Substitutions in a nanobody against an ArsR-type helix-turn-helix protein

The starting design is a 122-residue nanobody that sits across strands and neighbouring helices of its target, an HTH arsR-type domain-containing protein. Structures and outcomes here are all computed, so every statement about binding rests on a prediction rather than a measurement.

Target sequence: MTTATQPSKAASDDACCSTASEGGLSEEAAEQVASLLKALADPVRLRLYSAIAARGEEVCVCDIPDVGVAQPTVSHHLRKLRDAGLVDCERRGTWVYYWAVPEALNAARDFMSGNAPGA

Starting nanobody: QVQLVESGGGSVQPGESLRLSCQASGRSIKFPSMAWYRQAPGKQRELVARINKVGIAKYGDSAWGRFTISRDNTRNTVYLQMTSLNVEDTAVYYCNGLYFRGDDDDYVPDYWGRGTQVTVSS

This is the structural model for those sequences.
Amino acid sequence: MTTATQPSKAASDDACCSTASEGGLSEEAAEQVASLLKALADPVRLRLYSAIAARGEEVCVCDIPDVGVAQPTVSHHLRKLRDAGLVDCERRGTWVYYWAVPEALNAARDFMSGNAPGA
Amino acid sequence: QVQLVESGGGSVQPGESLRLSCQASGRSIKFPSMAWYRQAPGKQRELVARINKVGIAKYGDSAWGRFTISRDNTRNTVYLQMTSLNVEDTAVYYCNGLYFRGDDDDYVPDYWGRGTQVTVSS
């Protein structure tokens, strides 16, 4: 059984019920969604993520568009995005290349589209 | 000091399977992304598979459809399940981890294991 490809959706409740799913988010799912939302709850990080995602390909850290902050601050924000799984990176020589991981948002997207308690 | 230790390599016949594992020795090291690379004799090192902290994987062309990467964050271990092995899969397989501390290290060297040999021969 692989853990690589699935945020667990196991056993979203299946009892017949006229309200939102029984029990709401598991503790694990809530931590995952909260981590994603915290990482994006910053205008600079939103702009960085969107700029990287708009490239549709890998981008050298040196070519990431200017979002109005100094380079050390950009590195700090990229780290927060990376830690949340929203971007990934690879070293090539002296430079690090970044790309967006839009699949990482699936858990948050699913939550916002109606899996929350009382939704 | 962090070390990545691969295991599970060996000699097999075509069509057989192997499972590689790589454990980070070092208590509090958590890698945002871990990967398997391989290098056959006379070839350049190539990506086999990469998996990020949330379990989303990316595969190299040679591994697509046959290999599966997974990770256990509680054990700091990454796995590569290889199936339908053929002679072209013979290589040294290396574990890789890219780690950035929470400070201003824009440049941080990758962590590499010493490699484990996989040999597929009839």

Numbering runs sequentially along each chain, without an antibody numbering scheme. The nanobody's Ser33, Tyr37, Arg50, Leu98 and Phe100 meet the target strand running from Asp88 to Glu90, while Val108 and Asp110 in CDR3 hold the target's Arg91. In CDR2, Val54, Ile56 and Lys58 reach adjacent loops and a helix. Each mutant is compared with the parent, meaning the best design so far.

The first mutant combines I51L and G55A in CDR2, and computed binding goes down. Neither original residue touches the target steadily, and the mutant cannot be placed reliably, so contacts do not explain the loss.

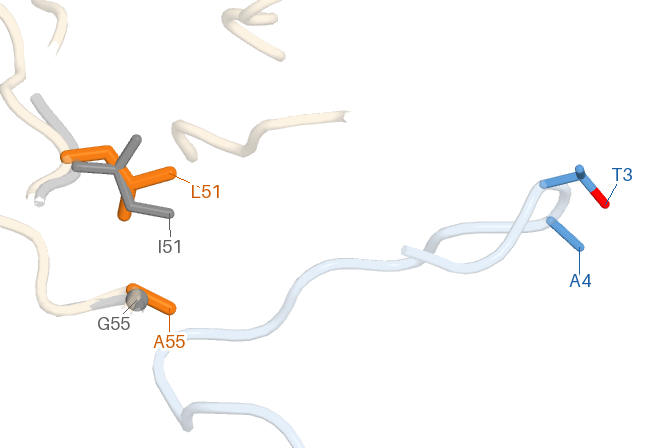
I51L and G55A with the target's Thr3 and Ala4, showing old side chains in gray, new ones in orange and target residues in blue. Only one of the repeated predictions is pictured each time, with dashes for its possible hydrogen bonds; the text counts only contacts that most of the models share.

D110Q, in CDR3, lowers computed binding. Asp110 lies against the target's Arg91 and forms a salt bridge with it. Glutamine can hydrogen-bond but has no charge, so losing that attraction is a plausible cause, although the mutant's position is uncertain.

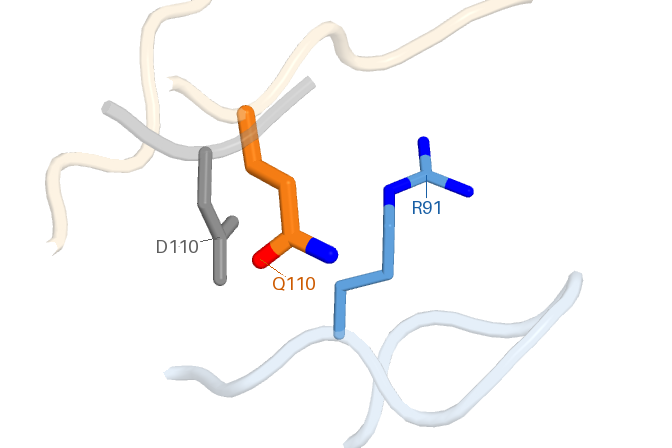
D110Q beside the target's Arg91.

With S33G and N52Y, computed binding goes down. Ser33 in CDR1 hydrogen-bonds to the target's Asp88, and Asn52 in CDR2 grazes the target's Gly85, Asp88 and Val101. No dependable model of the complex emerges, but glycine removes the bonding hydroxyl and tyrosine adds considerable bulk. Either could matter.

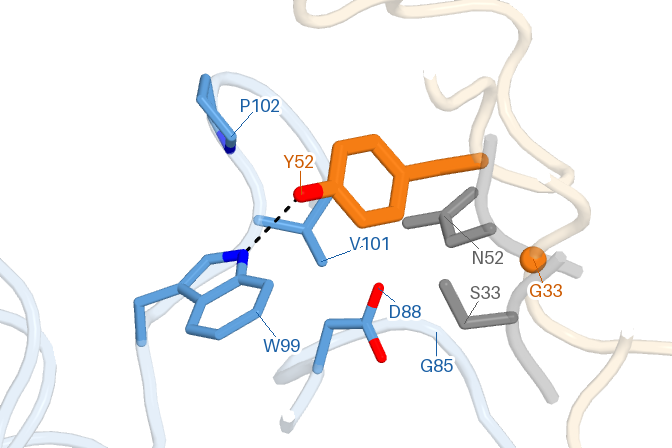
S33G and N52Y with the target's Gly85, Asp88, Trp99 and Val101.

Pairing N52S with K58H in CDR2 also reduces computed binding. Serine shortens the lightly contacting Asn52, while histidine, shorter than lysine and mostly neutral, is poorly suited to keep Lys58's salt bridge with the target's Glu58. The new contacts are unresolved.

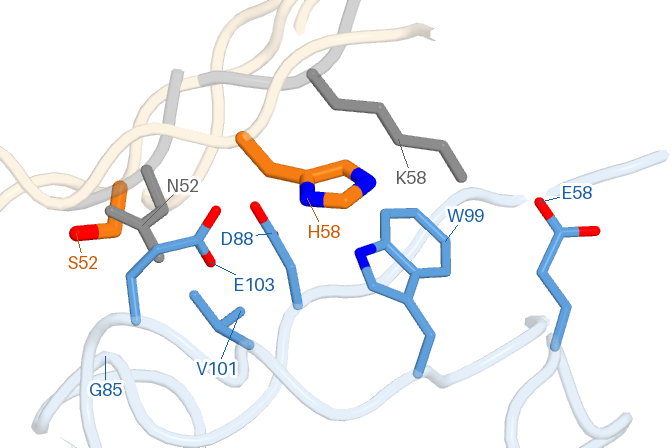
N52S and K58H with the target's Glu58, Gly85, Asp88 and Trp99.

S33Y with V54T brings computed binding down, leaving no trustworthy pose. Tyrosine has a hydroxyl, but holds it much farther out than the serine that bonds to the target's Asp88. Threonine keeps the shape of Val54 in CDR2 but adds polarity where it rests on the target's Gly85.

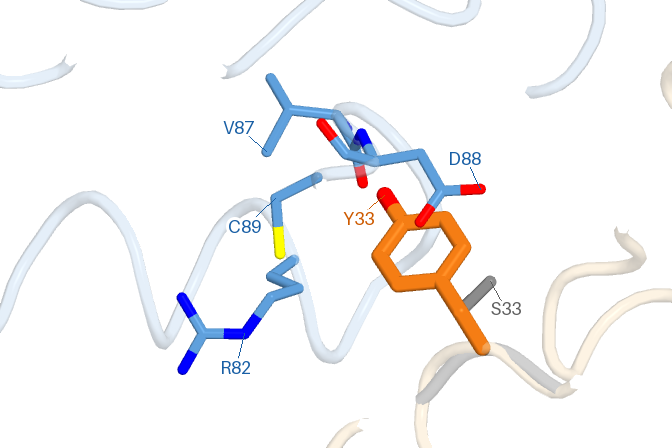
S33Y, laid onto the parent's pose, with the target's Arg82, Val87, Asp88 and Cys89.

Under I56Q and F100W, computed binding falls. Ile56 packs against the target's Val101, Glu103 and Ala104, and Phe100 in CDR3 against its Arg82, Cys89 and Val96. A polar amide may suit the first patch poorly, and a larger ring may crowd the second, though the mutant's placement is too doubtful to tell.

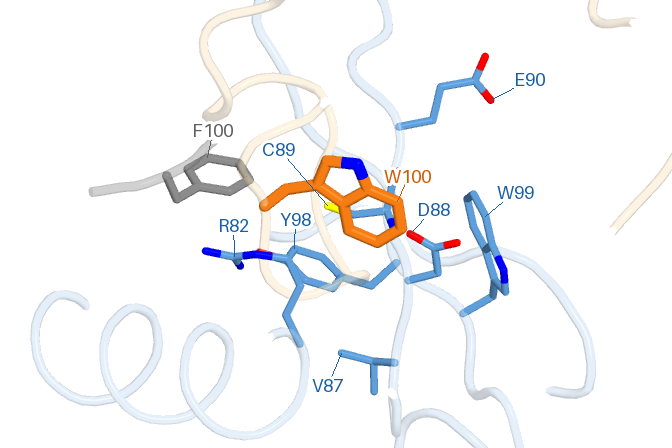
F100W, laid onto the parent's pose, among the target's Arg82, Cys89 and Tyr98.

S33F and G55Q together send computed binding down, without a reliable arrangement of the chains. Phenylalanine cannot make serine's hydrogen bond to the target's Asp88. Gly55 has no lasting contact, so any effect of replacing it may come through loop shape.

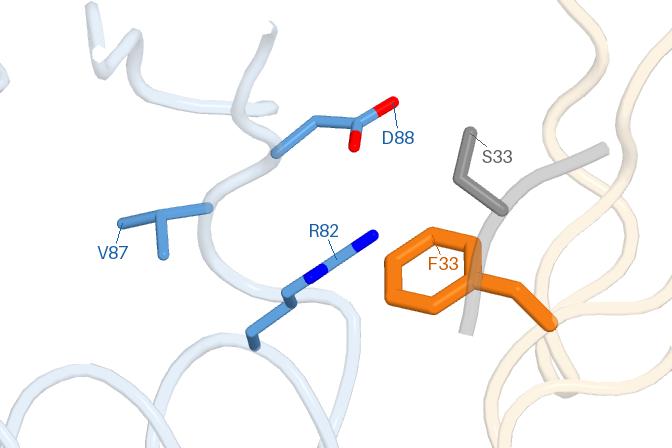
S33F near the target's Arg82, Val87 and Asp88.

V54D plus G102T lowers computed binding and leaves the pose unsettled. Aspartate puts a charge where valine lies on the target's Gly85. Gly102 in CDR3 only brushes the target's Arg79, and a branched threonine might restrict the backbone there.

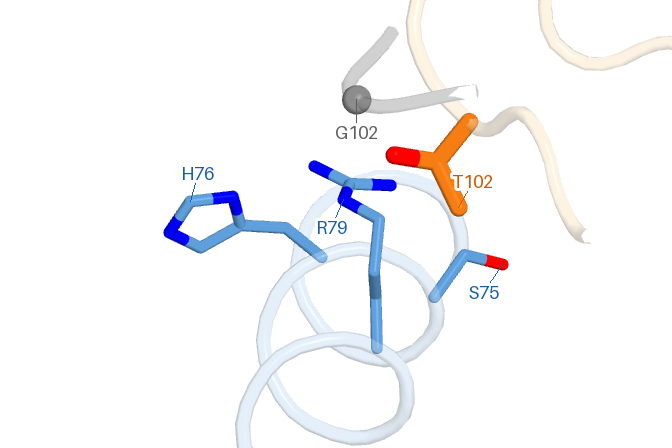
G102T, laid onto the parent's pose, with the target's Ser75, His76 and Arg79.

With V108A and P109E in CDR3, computed binding goes up. Ala108 keeps valine's hydrogen bond to the target's Arg91, which uses the backbone and so needs no particular side chain. Glu109, like the proline before it, only skims Arg91. The gain in contact is elsewhere, as the nanobody's Asp103 now hydrogen-bonds to the target's His76. Removing proline's constraint may let the loop settle differently, but neither substitution is tested alone. Both pass into the new parent.

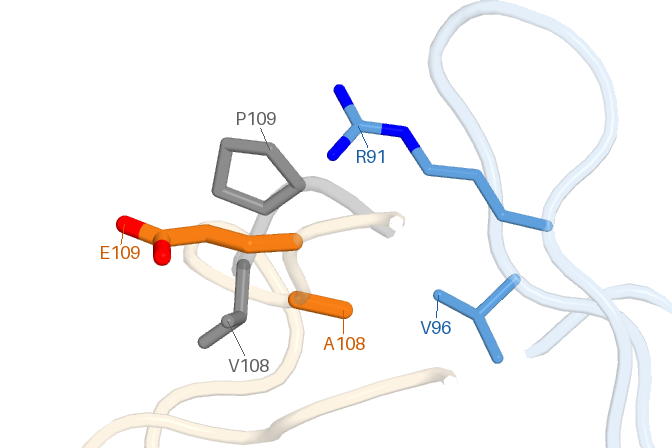
V108A and P109E with the target's Arg91 and Val96.

Against this parent, I56R with D103E drives computed binding sharply down, and the docking becomes uncertain. Arginine brings a long, charged chain to Ile56's patch around the target's Val101 and Ala104. The nanobody's Asp103 bonds to the target's His76 and forms a salt bridge with its Arg79. Glutamate keeps the charge, but its extra length could misplace it.

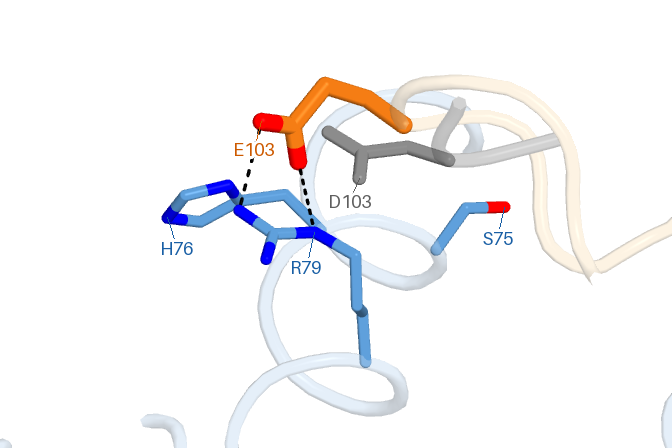
D103E with the target's Ser75, His76 and Arg79.

N52D alone causes a large drop in computed binding. In this parent, Asn52 hydrogen-bonds to the backbone of the target's Gly85. Aspartate is almost the same size, but cannot donate a hydrogen bond and brings negative charge near the target's Asp88. With no secure pose, this is an inference, though serine and tyrosine also lack the amide and appear in losing mutants.

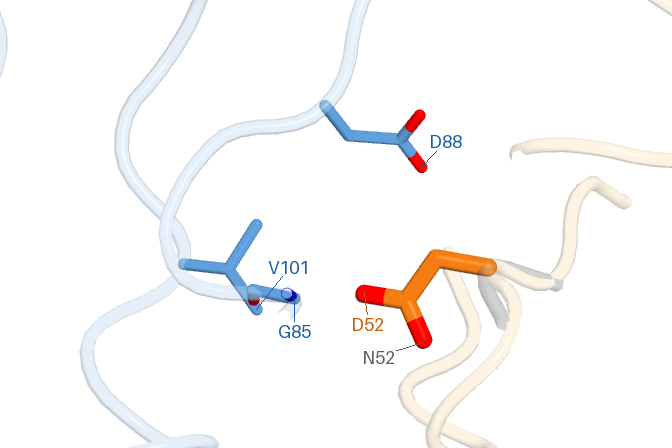
N52D, laid onto the parent's pose, with the target's Gly85, Asp88 and Val101.

For V54F with F100G, computed binding goes down steeply. One substitution enlarges the side chain resting on the target's Gly85, and the other deletes the ring that covers its Arg82 and Cys89. The mutant has no clear placement, and crowding or lost packing could each contribute.

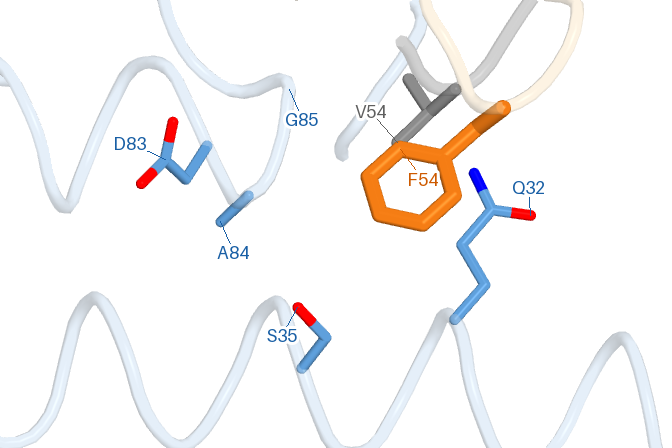
V54F with the target's Asp83, Ala84 and Gly85.

R50Y and D105V cut computed binding heavily, giving no credible pose. Arg50 in CDR2 lies against the target's Glu90 and Trp99 and forms a salt bridge with Glu90. Asp105 in CDR3 pairs with the target's Arg82 and hydrogen-bonds to its Tyr98. Both replacements are neutral, so neither charge pairing can survive.

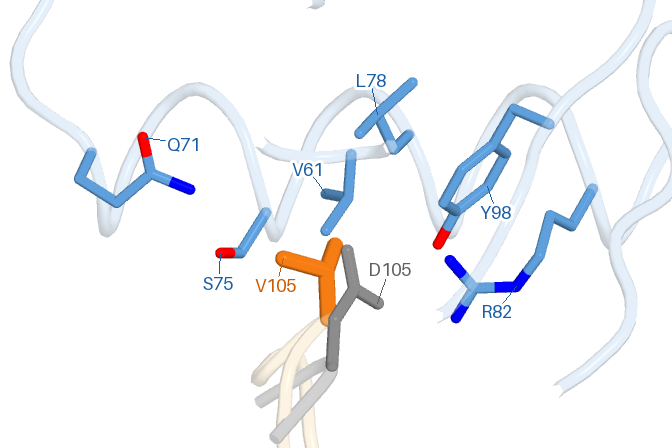
D105V with the target's Leu78, Arg82 and Tyr98.

K58V with A108D takes computed binding far below the parent's. Valine has neither the charge to pair with the target's Glu58 nor the long chain that Lys58 lays on its Trp99. Ala108 bonds to the target's Arg91 through the backbone, so aspartate's effect is unclear, especially with the pose in doubt.

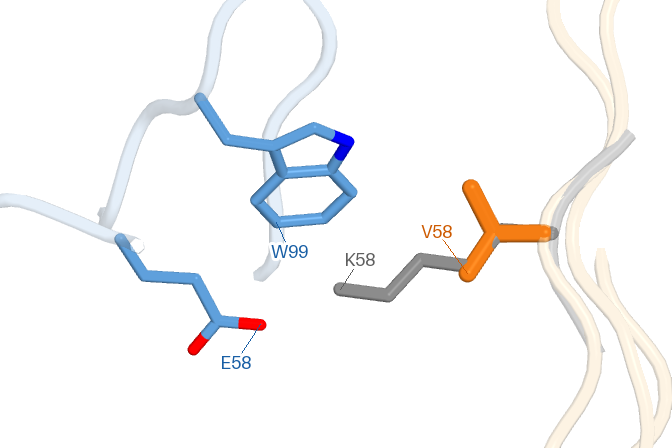
K58V, laid onto the parent's pose, with the target's Glu58 and Trp99.

Combining S33N and L98F, the next mutant loses a great deal of computed binding and cannot be positioned with confidence. Asparagine is polar but may not reproduce serine's bond to the target's Asp88. Phenylalanine may be too bulky where Leu98, in CDR3, sits on the target's Cys89 and Glu90.

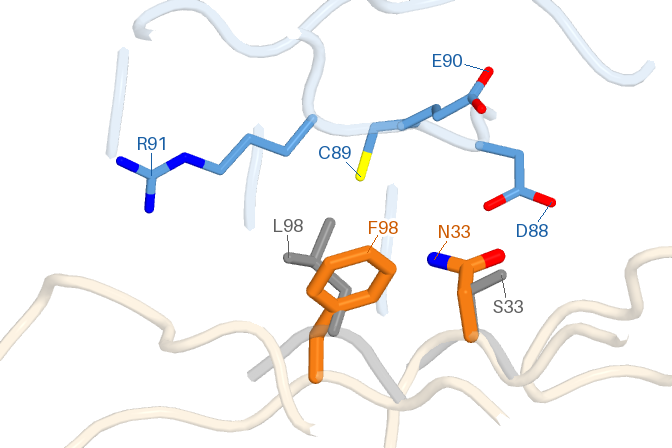
S33N and L98F, laid onto the parent's pose, along the target's Asp88, Cys89, Glu90 and Arg91.

K58R alone raises computed binding. Arginine keeps lysine's salt bridge to the target's Glu58 and its contact with Trp99, and now packs against Glu58 as well, although it comes near the target's like-charged Arg92. Together with the histidine and valine mutants, this suggests that a long, positive side chain fits here, with arginine's flat end offering more surface. K58R joins the parent.

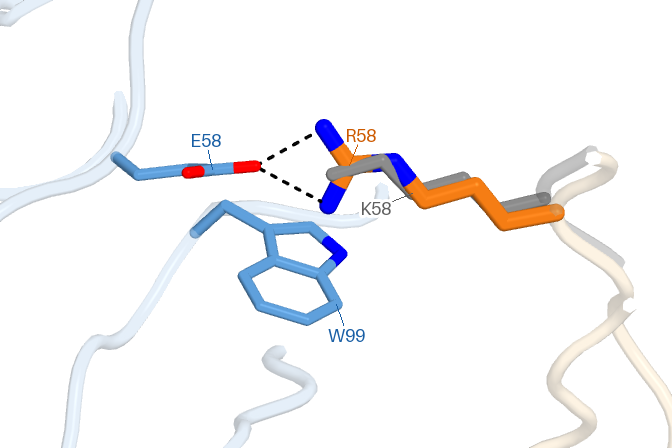
K58R with the target's Glu58 and Trp99.

With P32D and L98I, computed binding goes up. Pro32 in CDR1 by now hardly touches the target's Arg82, whereas Asp32 forms a salt bridge with it, despite lying near the target's negative Asp83. Ile98 preserves leucine's packing on the target's Cys89 and Glu90. Elsewhere, the nanobody's Arg50 gains a hydrogen bond to the Cys89 backbone, and its Arg58 is no longer close to the target's Arg92. The new salt bridge is an appealing explanation, but the two substitutions cannot be separated. Both are kept.

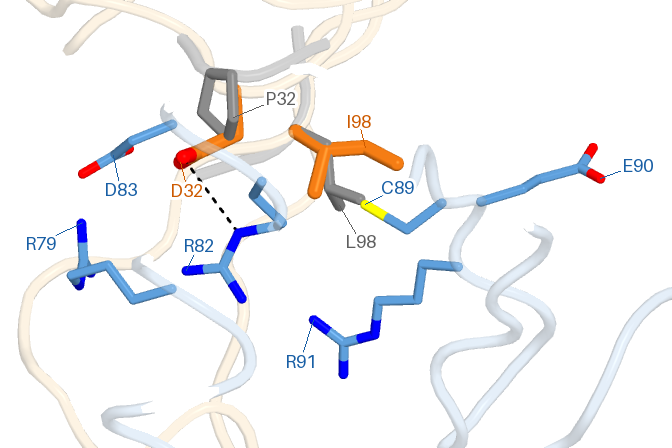
P32D and L98I with the target's Arg82, Asp83, Cys89 and Glu90.

The best design overall carries P32D, K58R, L98I, V108A and P109E. Its computed binding is far above that of the start, and its modelled interface is moderately confident.

Final nanobody: QVQLVESGGGSVQPGESLRLSCQASGRSIKFDSMAWYRQAPGKQRELVARINKVGIARYGDSAWGRFTISRDNTRNTVYLQMTSLNVEDTAVYYCNGIYFRGDDDDYAEDYWGRGTQVTVSS

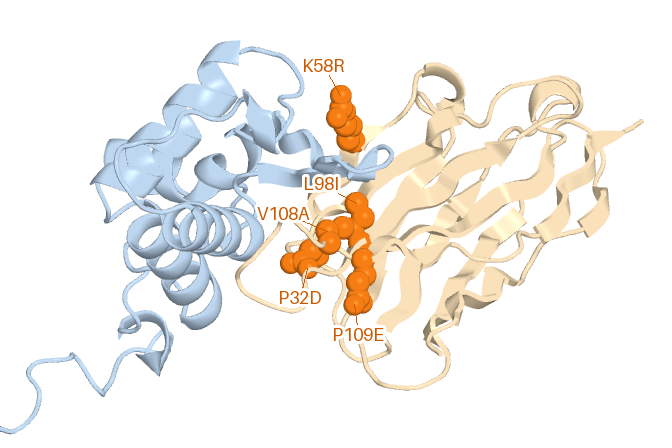
The final complex, with the target in pale blue, the nanobody in pale orange and the substituted side chains as orange spheres.

The predictions favor a binder that follows the target's Asp88 to Arg91 strand and matches the charges around it. On the nanobody, that means Ser33 bonding to the target's Asp88, Tyr37 and Arg50 engaging its Glu90, and an amide at position 52 for its Gly85 backbone. Arginine at nanobody position 58 suits the target's Glu58 and Trp99. Aspartates at nanobody positions 32, 103 and 110 face the target's Arg82, Arg79 and Arg91 respectively, though the last shows only packing in the final model.

The predictions also favor closely sized nonpolar side chains at the nanobody's Val54, Ile56, Ile98 and Phe100, and the Ala108 and Glu109 pair with its backbone bond to the target's Arg91. They argue against removing paired charges, replacing Ser33, placing an acid at position 52, or adding bulk or polarity at the packing sites. The evidence is most direct at nanobody positions 52, 58 and 110, where substitutions are tested singly.